Editing a minibinder against a DUF4176 domain-containing protein

One leucine on a strand of the target, a DUF4176 domain-containing protein, does two jobs. Its backbone pairs with the second strand of our 93-residue minibinder, and it also packs against the binder's third helix. The structures here are computed, and every outcome reflects a prediction about the interface, with no affinity ever measured.

Target sequence: MNVLPIGSVVRLKNGDVKLMILNRAPLYNKNGIIGYFDYSACIYPTGKVEEQVYFFNHENIEEIYFEGYIDEEEELFQKQYQLKMKDIPYERFKIEVSVK

Starting binder: QNILAVSFKKSMTREENKREYFRFVEEFKERTGEKNVDYDELEEKLDEFLDLFEENPLMDIVFAFDLSGPIGYDGLVADLEAAARFLRDMNSN

This is the structural model for those sequences.
């Protein structure tokens, strides 16, 4: 499965805020344990304010409103991502759903 | 969510990435209350990471910290070391 390009605009399951993807495979330090998510994103259309970003995985996406720009460099990234990430020795974290 | 993040970008020079990292370190200190930062050690670890980052032609790298738990200077060092290991794995066959 291909990852979404930077600049893609999505909405998460159980959310109503649009998010714009900033990074693929961001590293995340969870109380001293290093892992990753599929994506980091900022709020669309506000953009990144300070250092606040949202982290999630592809399965957390409910709707894709826009797929970002894909050029030759992005196609190369996609191929390398597919080859490397399936064997990466780091845990892919999952978001926990808050019930309140 | 109480998360603080910094990015390393292929679109920026090494010096620009270092400047942004140390700007992030000052915000980290402010948000966590950490007062004891060994800037010489941190810069050494950052340079090791950046050497590996520059070998990878494609990926921006993001460090993210969950500030809701107990985290301090050792977390900054651990993150740089872990990111370097991650890049070593990505840069290899």
């Amino acid at each position: 499965m291909n990852v979404l390009p930077i600049g893609s605009v999505v909405r998460l399951k159980n959310g109503d805020v649009k998010l714009m993807i900033l990074n693929r495979a961001p590293l995340y330090n969870k109380n001293g344990i290093i892992g990753y998510f599929d994506y980091s994103a900022c709020i669309y259309p506000t953009g990144k304010v300070e250092e606040q970003v949202y982290f999630f995985n592809h399965e957390n996406i409910e709707e894709i409103y826009f797929e970002g720009y894909i050029d030759e460099e992005e196609e190369l990234f996609q191929k390398q991502y597919q080859l490397k990430m399936k064997d990466i020795p780091y845990e892919r974290f999952k978001i926990e759903v808050s019930v309140k | 969510q109480n998360i603080l993040a910094v990015s390393f970008k292929k679109s920026m020079t090494r010096e620009e990435n270092k400047r942004e990292y140390f700007r992030f370190v000052e915000e980290f200190k402010e948000r966590t209350g950490e007062k004891n930062v060994d800037y010489d050690e941190l810069e050494e670890k950052l340079d090791e990471f950046l050497d590996l980052f520059e070998e990878n032609p494609l990926m921006d790298i993001v460090f993210a910290f969950d500030l809701s738990g107990p985290i301090g200077y050792d977390g900054l060092v651990a993150d740089l070391e872990a990111a370097a290991r991650f890049l070593r794995d990505m840069n290899s066959n």

That leucine is target L27. Edits are always made in the binder, and each mutant is compared with the parent sequence, meaning the best design so far.

1. Problem: The edits are S to T at position 7, F to H at 65 and F to V at 86. S7 grazes target N23 and K48, F65 rests on target N29, and F86 lies against target L27, I88 and Y90. Do they raise predicted binding? Solution: They don't; they lower it. The mutant cannot be placed reliably on the target. Shrinking F86 may cost hydrophobic contact, but no single edit can be blamed.

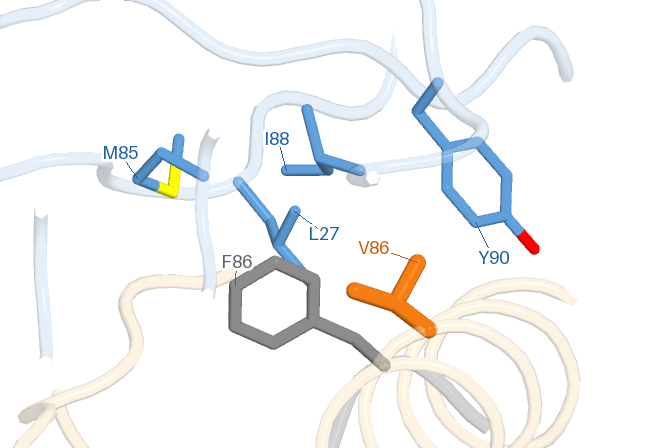
F to V at position 86, with the old side chain gray, the new one orange, and target L27, M85, I88 and Y90 blue. These views use one predicted model apiece and draw its polar contacts as dashes; the description keeps to bonds found in a majority of the models.

2. Problem: This mutant has Q to M at position 1, A to S at 64 and A to K at 82. Q1 brushes target Y28. A64 pairs with the backbone of target L27 and N29 and touches Y28 and F55, while A82 meets target I34 and Y90. Is this a predicted improvement or a regression? Solution: A regression. No trustworthy complex emerges. Both alanines may occupy spots unsuited to larger, polar groups.

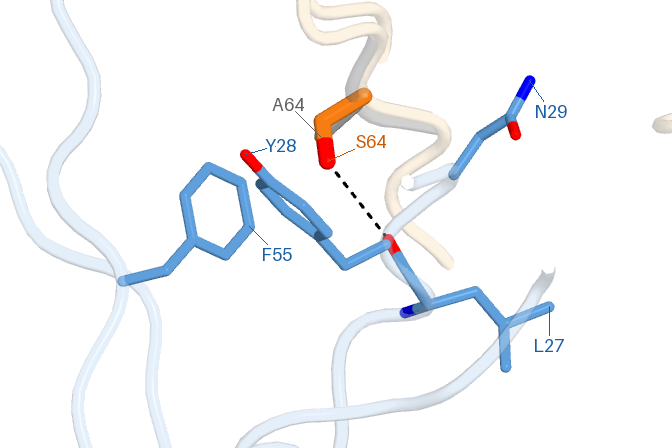
A to S at position 64, beside target L27, Y28, N29 and F55.

3. Problem: Take V to G at position 62, M to W at 90 and N to K at 93. V62 contacts target N23, P26 and L27, M90 contacts target K84 and M85, and N93 skims that same lysine. Does the trio improve predicted binding? Solution: No, it's roughly neutral, and the parent sequence stays. G62 keeps only the backbone bond to target L27, W90 adds target Q80 and Y81, and K93 remains peripheral. Losses and gains may cancel.

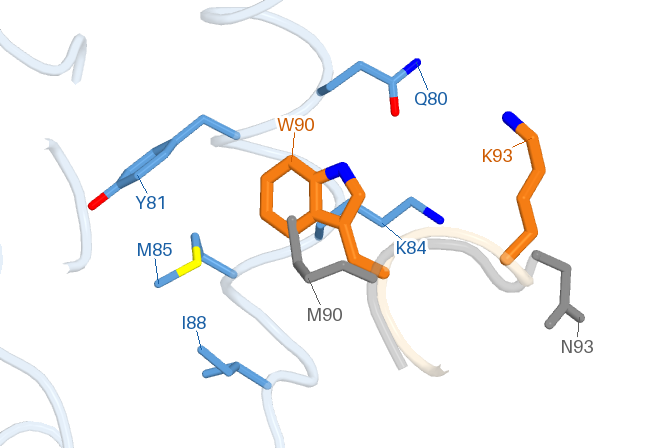
M to W at position 90 and N to K at 93, near target Q80, Y81, K84 and M85.

4. Problem: D to V at position 89 replaces a third-helix residue lying against target P89. What's the predicted effect on binding? Solution: Positive. The gain is large, and this mutant becomes the parent sequence. V89 packs against target D87 and I88, and new contacts appear elsewhere, including a hydrogen bond from binder N56 to target Q80. Valine probably suits a partly nonpolar patch, and it removes a negative charge near an acidic target residue.

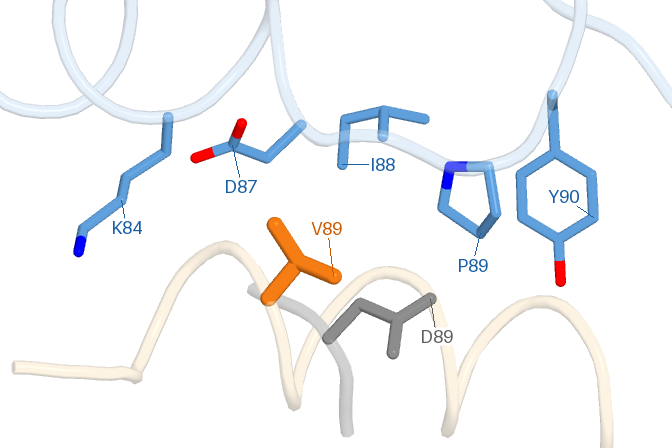
D to V at position 89, with target D87, I88 and P89.

5. Problem: F to Y at position 86 adds a hydroxyl to a ring now nestled among target A25, M85 and I88. What's the verdict? Solution: Unfavourable, with weaker predicted binding. Y86 keeps target M85 and I88 but trades A25 for L27. These greasy surroundings likely offer the hydroxyl little in return for shedding water.

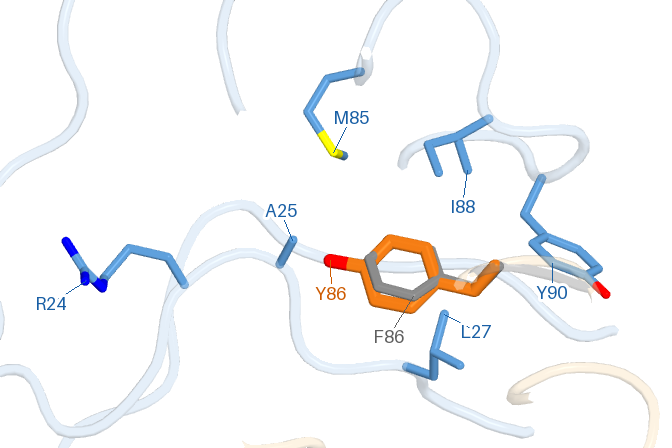
F to Y at position 86, among target A25, L27, M85 and I88.

6. Problem: V to N at position 89 changes the residue touching target D87 and I88. True or false: this mutant is predicted to bind less tightly than the parent sequence? Solution: True, and by a wide margin. N89 hydrogen-bonds to the backbone of target K84 and touches I88 and P89, but binder F86 and M90 each lose some packing. The polar bond apparently cannot replace valine's nonpolar fit.

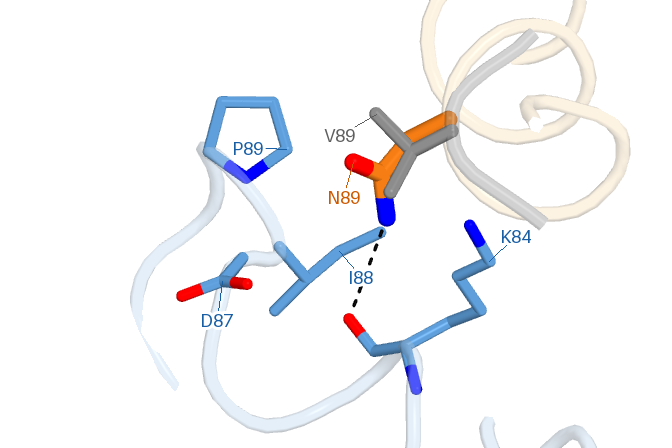
V to N at position 89, with target K84, D87, I88 and P89.

7. Problem: D to N at position 79 removes the charge from a third-helix residue that hydrogen-bonds to target N29. Does that raise binding? Solution: It doesn't; predicted binding is flat, and the edit is dropped. N79 only grazes target N29 and I34, which suggests the original bond brings little net benefit.

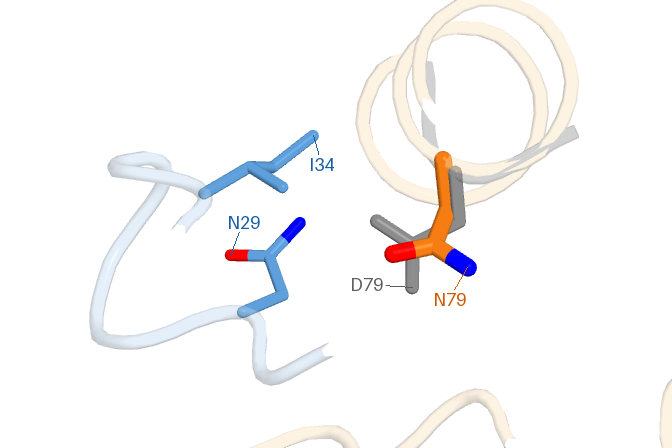
D to N at position 79, near target N29 and I34.

8. Problem: N to F at position 93 alters the binder's C-terminal residue, which lightly touches target K84. In predicted binding, is this an improvement or a regression? Solution: A regression. F93 spreads over target K79, Q80, L83 and K84, but binder S92 loses its backbone bond to target K84, and binder D79 its packing against target N29. Seating the ring may pull the helix out of position.

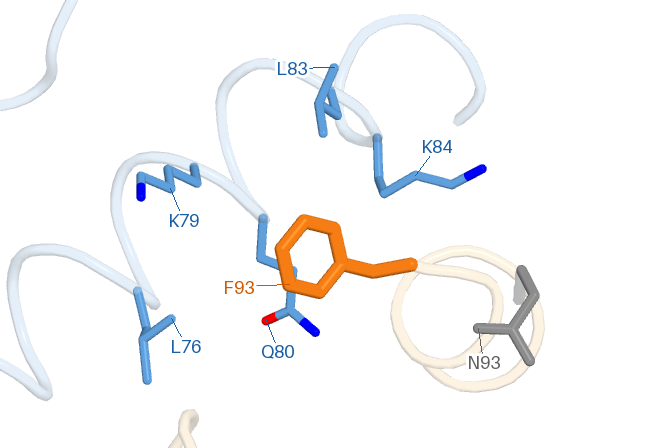
N to F at position 93, with the old binder laid onto the new pose, beside target K79, Q80, L83 and K84.

9. Problem: The edits are N to S at position 56, L to N at 58 and R to A at 85. N56 bonds to target Q80, L58 reaches from a loop onto target L76, F77 and Q80, and R85 leans on target P89. Do they improve predicted binding? Solution: No, they make it worse. S56 disengages, N58 bonds to target E73 instead, and A85 scarcely reaches the proline. Lost leucine packing is a plausible cause, though the edits aren't separated.

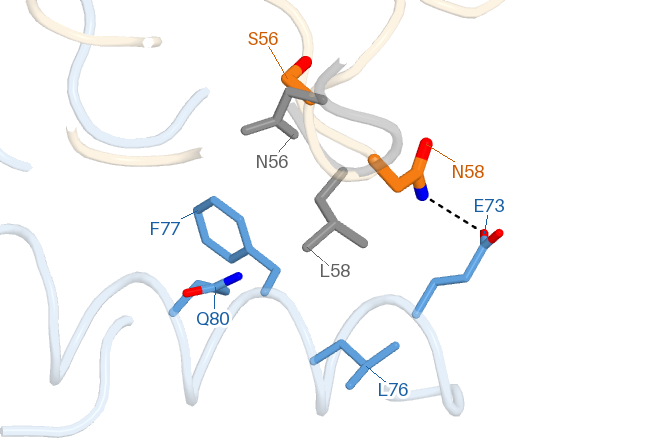
L to N at position 58 and N to S at 56, with target E73, L76, F77 and Q80.

10. Problem: V to Y at position 89 puts an aromatic ring where valine meets target D87 and I88. What's the expected effect on binding? Solution: Negative. Y89 hydrogen-bonds with target K84 and touches I88 and P89, while binder F86 slips off target A25 and M85 toward Y90. The extra bulk seems to disturb its neighbours' fit.

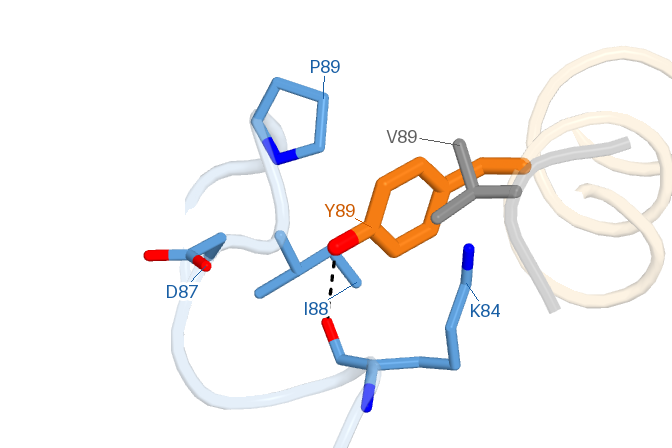
V to Y at position 89, beside target K84, D87, I88 and P89.

11. Problem: A to W at position 83 enlarges a third-helix residue that just reaches target L27. What's the verdict? Solution: Unfavourable, with far weaker predicted binding. W83 presses on target P26 and L27, but binder V62 loses its backbone bond to that leucine and binder F63 its packing there. The rigid ring probably wedges the paired strands apart.

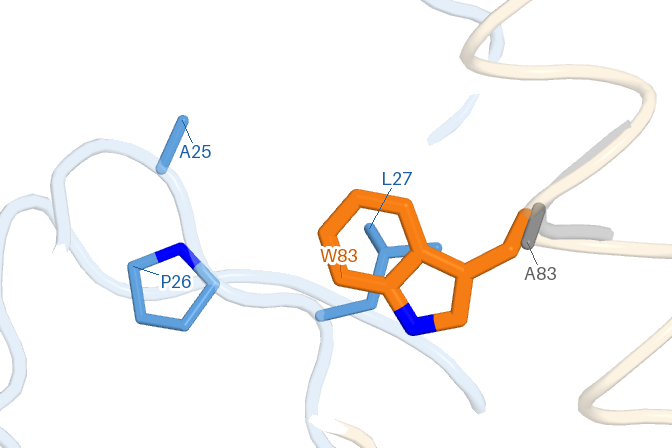
A to W at position 83, next to target A25, P26 and L27.

12. Problem: M to E at position 59 puts a charge on a loop residue resting against target F77. True or false: the mutant is expected to bind less tightly than the parent sequence? Solution: True, much less tightly. E59 still touches target F77, reaches I6 and forms a salt bridge with R24, but binder N56 and M90 lose their hydrogen bonds to target Q80. Placing a carboxylate among hydrophobic residues likely costs more than the salt bridge repays.

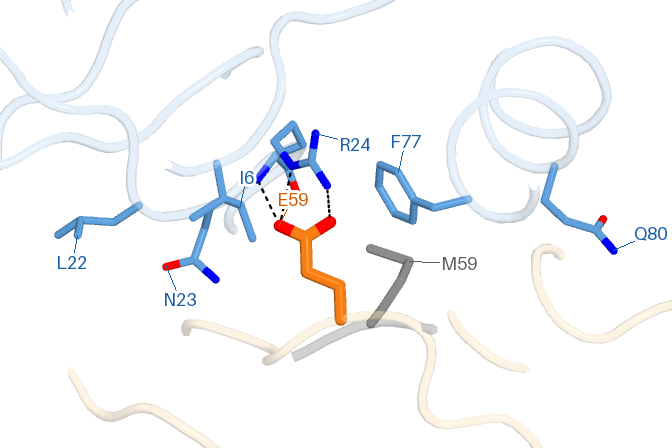
M to E at position 59, with target I6, R24, F77 and Q80.

13. Problem: D to M at position 79 swaps a hydrogen-bond partner of target N29 for a flexible, nonpolar chain. Does this raise predicted binding? Solution: It does, and the mutant becomes the parent sequence. M79 lies across target L27, Y28, N29 and I34, and binder I71 now meets target N29. Covering this stretch of strand appears to be worth more than the polar bond.

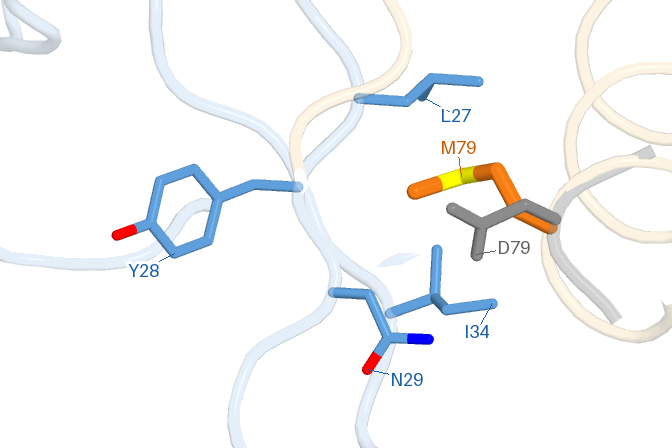
D to M at position 79, beside target L27, Y28, N29 and I34.

14. Problem: I to Y at position 3 changes a first-strand residue sitting on target Y28 and F55. Does it improve modelled binding? Solution: No, it's roughly neutral, so I3 stays. Y3 keeps target F55, leaves Y28, and bonds to the backbone of target E51 and V53. It looks like an even trade.

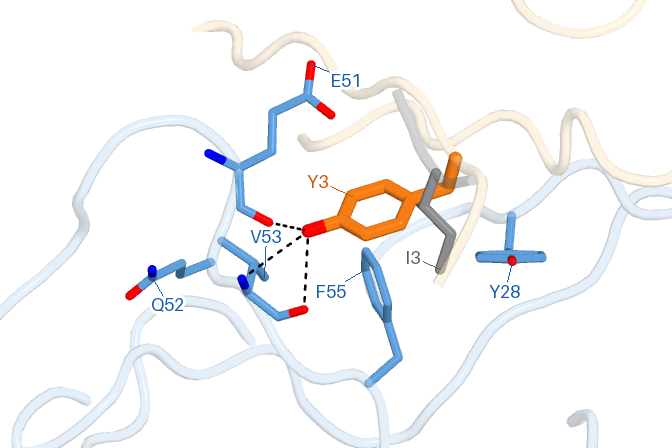
I to Y at position 3, with target Y28, E51, V53 and F55.

15. Problem: This mutant combines M to Q at position 79, A to D at 83 and S to A at 92. M79 covers target L27 through N29 and I34, A83 brushes target L27, and S92 hydrogen-bonds to target K84. What's the predicted effect? Solution: Negative. Q79 makes no lasting contact, D83 stays marginal, and A92 keeps only its backbone bond. Losing methionine's packing may matter, but the other edits could contribute.

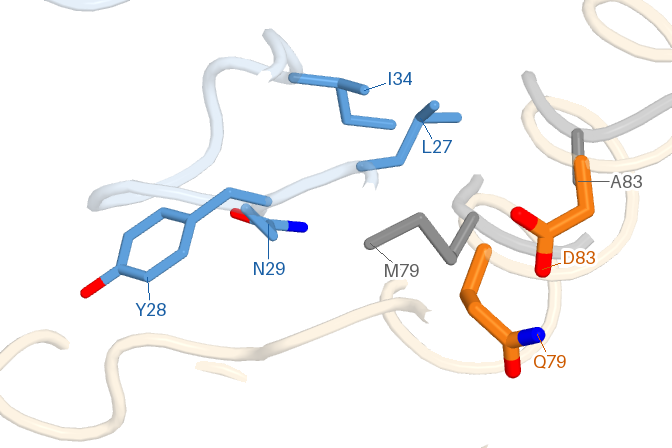
M to Q at position 79 and A to D at 83, near target L27, Y28, N29 and I34.

16. Problem: S to E at position 92 alters a tail residue that bonds to target K84 through both backbone and side chain. What's the verdict? Solution: Neutral. Predicted binding is about unchanged, and S92 stays. E92 retains the backbone bond without forming a salt bridge, so this side chain probably matters little.

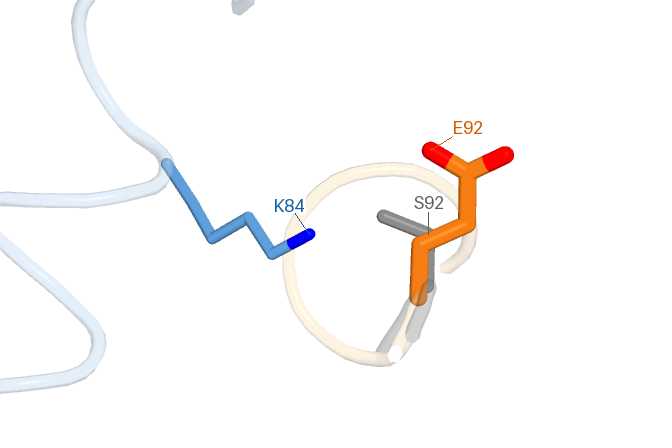
S to E at position 92, beside target K84.

17. Problem: A to M at position 83 lengthens the side chain that skims target L27. True or false: predicted binding is weaker than the parent sequence's? Solution: False; it's roughly equal, and the edit isn't kept. M83 packs against target L27, and binder F63 gains contacts as binder M79 and I71 lose some. Flexible methionine presumably adapts where tryptophan cannot.

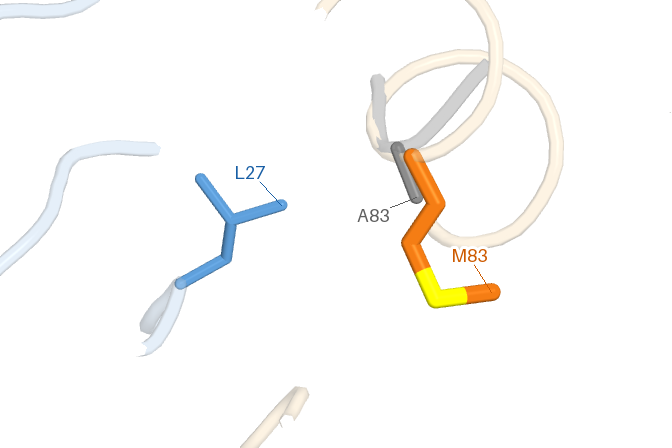
A to M at position 83, next to target L27.

18. Problem: A to M at position 82 enlarges a residue that touches target I34 and Y90, bonding to the latter through its own backbone. Does this raise predicted binding? Solution: It doesn't; it lowers it. M82 touches the same pair, but the hydrogen bond disappears. That may be a symptom of crowding in a space sized for alanine.

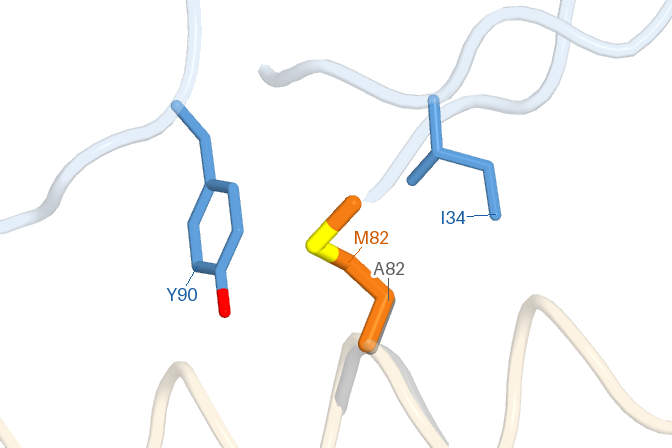
A to M at position 82, with target I34 and Y90.

19. Problem: The edits are Q to S at position 1, G to D at 75 and A to G at 83. Q1 has no stable target contact, G75 grazes target N29, and A83 grazes target L27. Is this a predicted improvement or a regression? Solution: An improvement, and all three edits carry forward. D75 hydrogen-bonds to target N29, S1 stays free, and G83 remains marginal. Binder F63 regains target L27, although binder A82 loses its bond to target Y90. The aspartate's new bond is a tempting explanation, but no mutant isolates it.

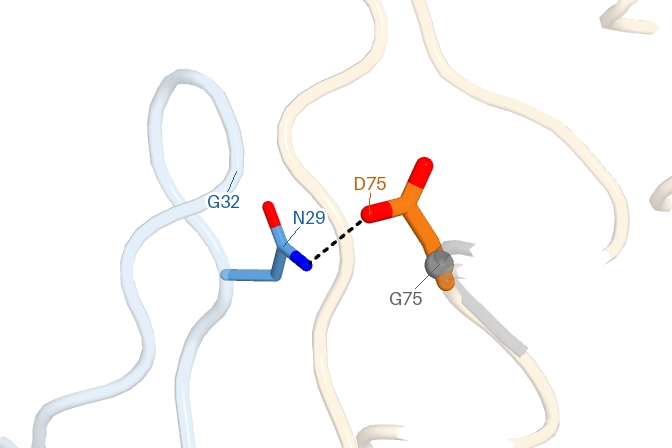
G to D at position 75, near target N29 and G32.

Mutant 19 is the best design overall, predicted to bind far better than the start. It carries Q to S at position 1, G to D at 75, D to M at 79, A to G at 83 and D to V at 89.

Final binder: SNILAVSFKKSMTREENKREYFRFVEEFKERTGEKNVDYDELEEKLDEFLDLFEENPLMDIVFAFDLSGPIGYDDLVAMLEAGARFLRVMNSN

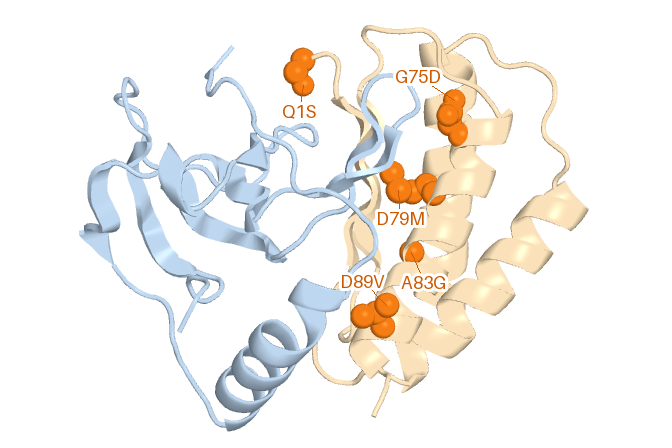
The whole final complex, with the target pale blue, the binder pale orange, and side chains that differ from the start as orange spheres.

So what does this target want? The predictions favor a paired strand with nonpolar packing around it. Binder V62, A64 and D66 make backbone bonds to target L27 and N29, while the third helix lies alongside. That helix does best with a long, flexible hydrophobic side chain at 79, phenylalanine rather than tyrosine at 86, and compact, nonpolar valine at 89, the source of the largest predicted gain. In the binder's loop, hydrophobic L58 and M59 suit the helical surface around target F77. A hydrogen-bond acceptor at binder position 75 may also help.

The predictions also favor keeping binder position 82 small, while 83 tolerates small or flexible residues, and 3 and 92 show some latitude. They argue against a negative charge at 59, a bulky ring at 83 or 93, and polar or large side chains at 89. Several of those edits make new contacts of their own, so judge each by what happens to the strand pairing and packing around it.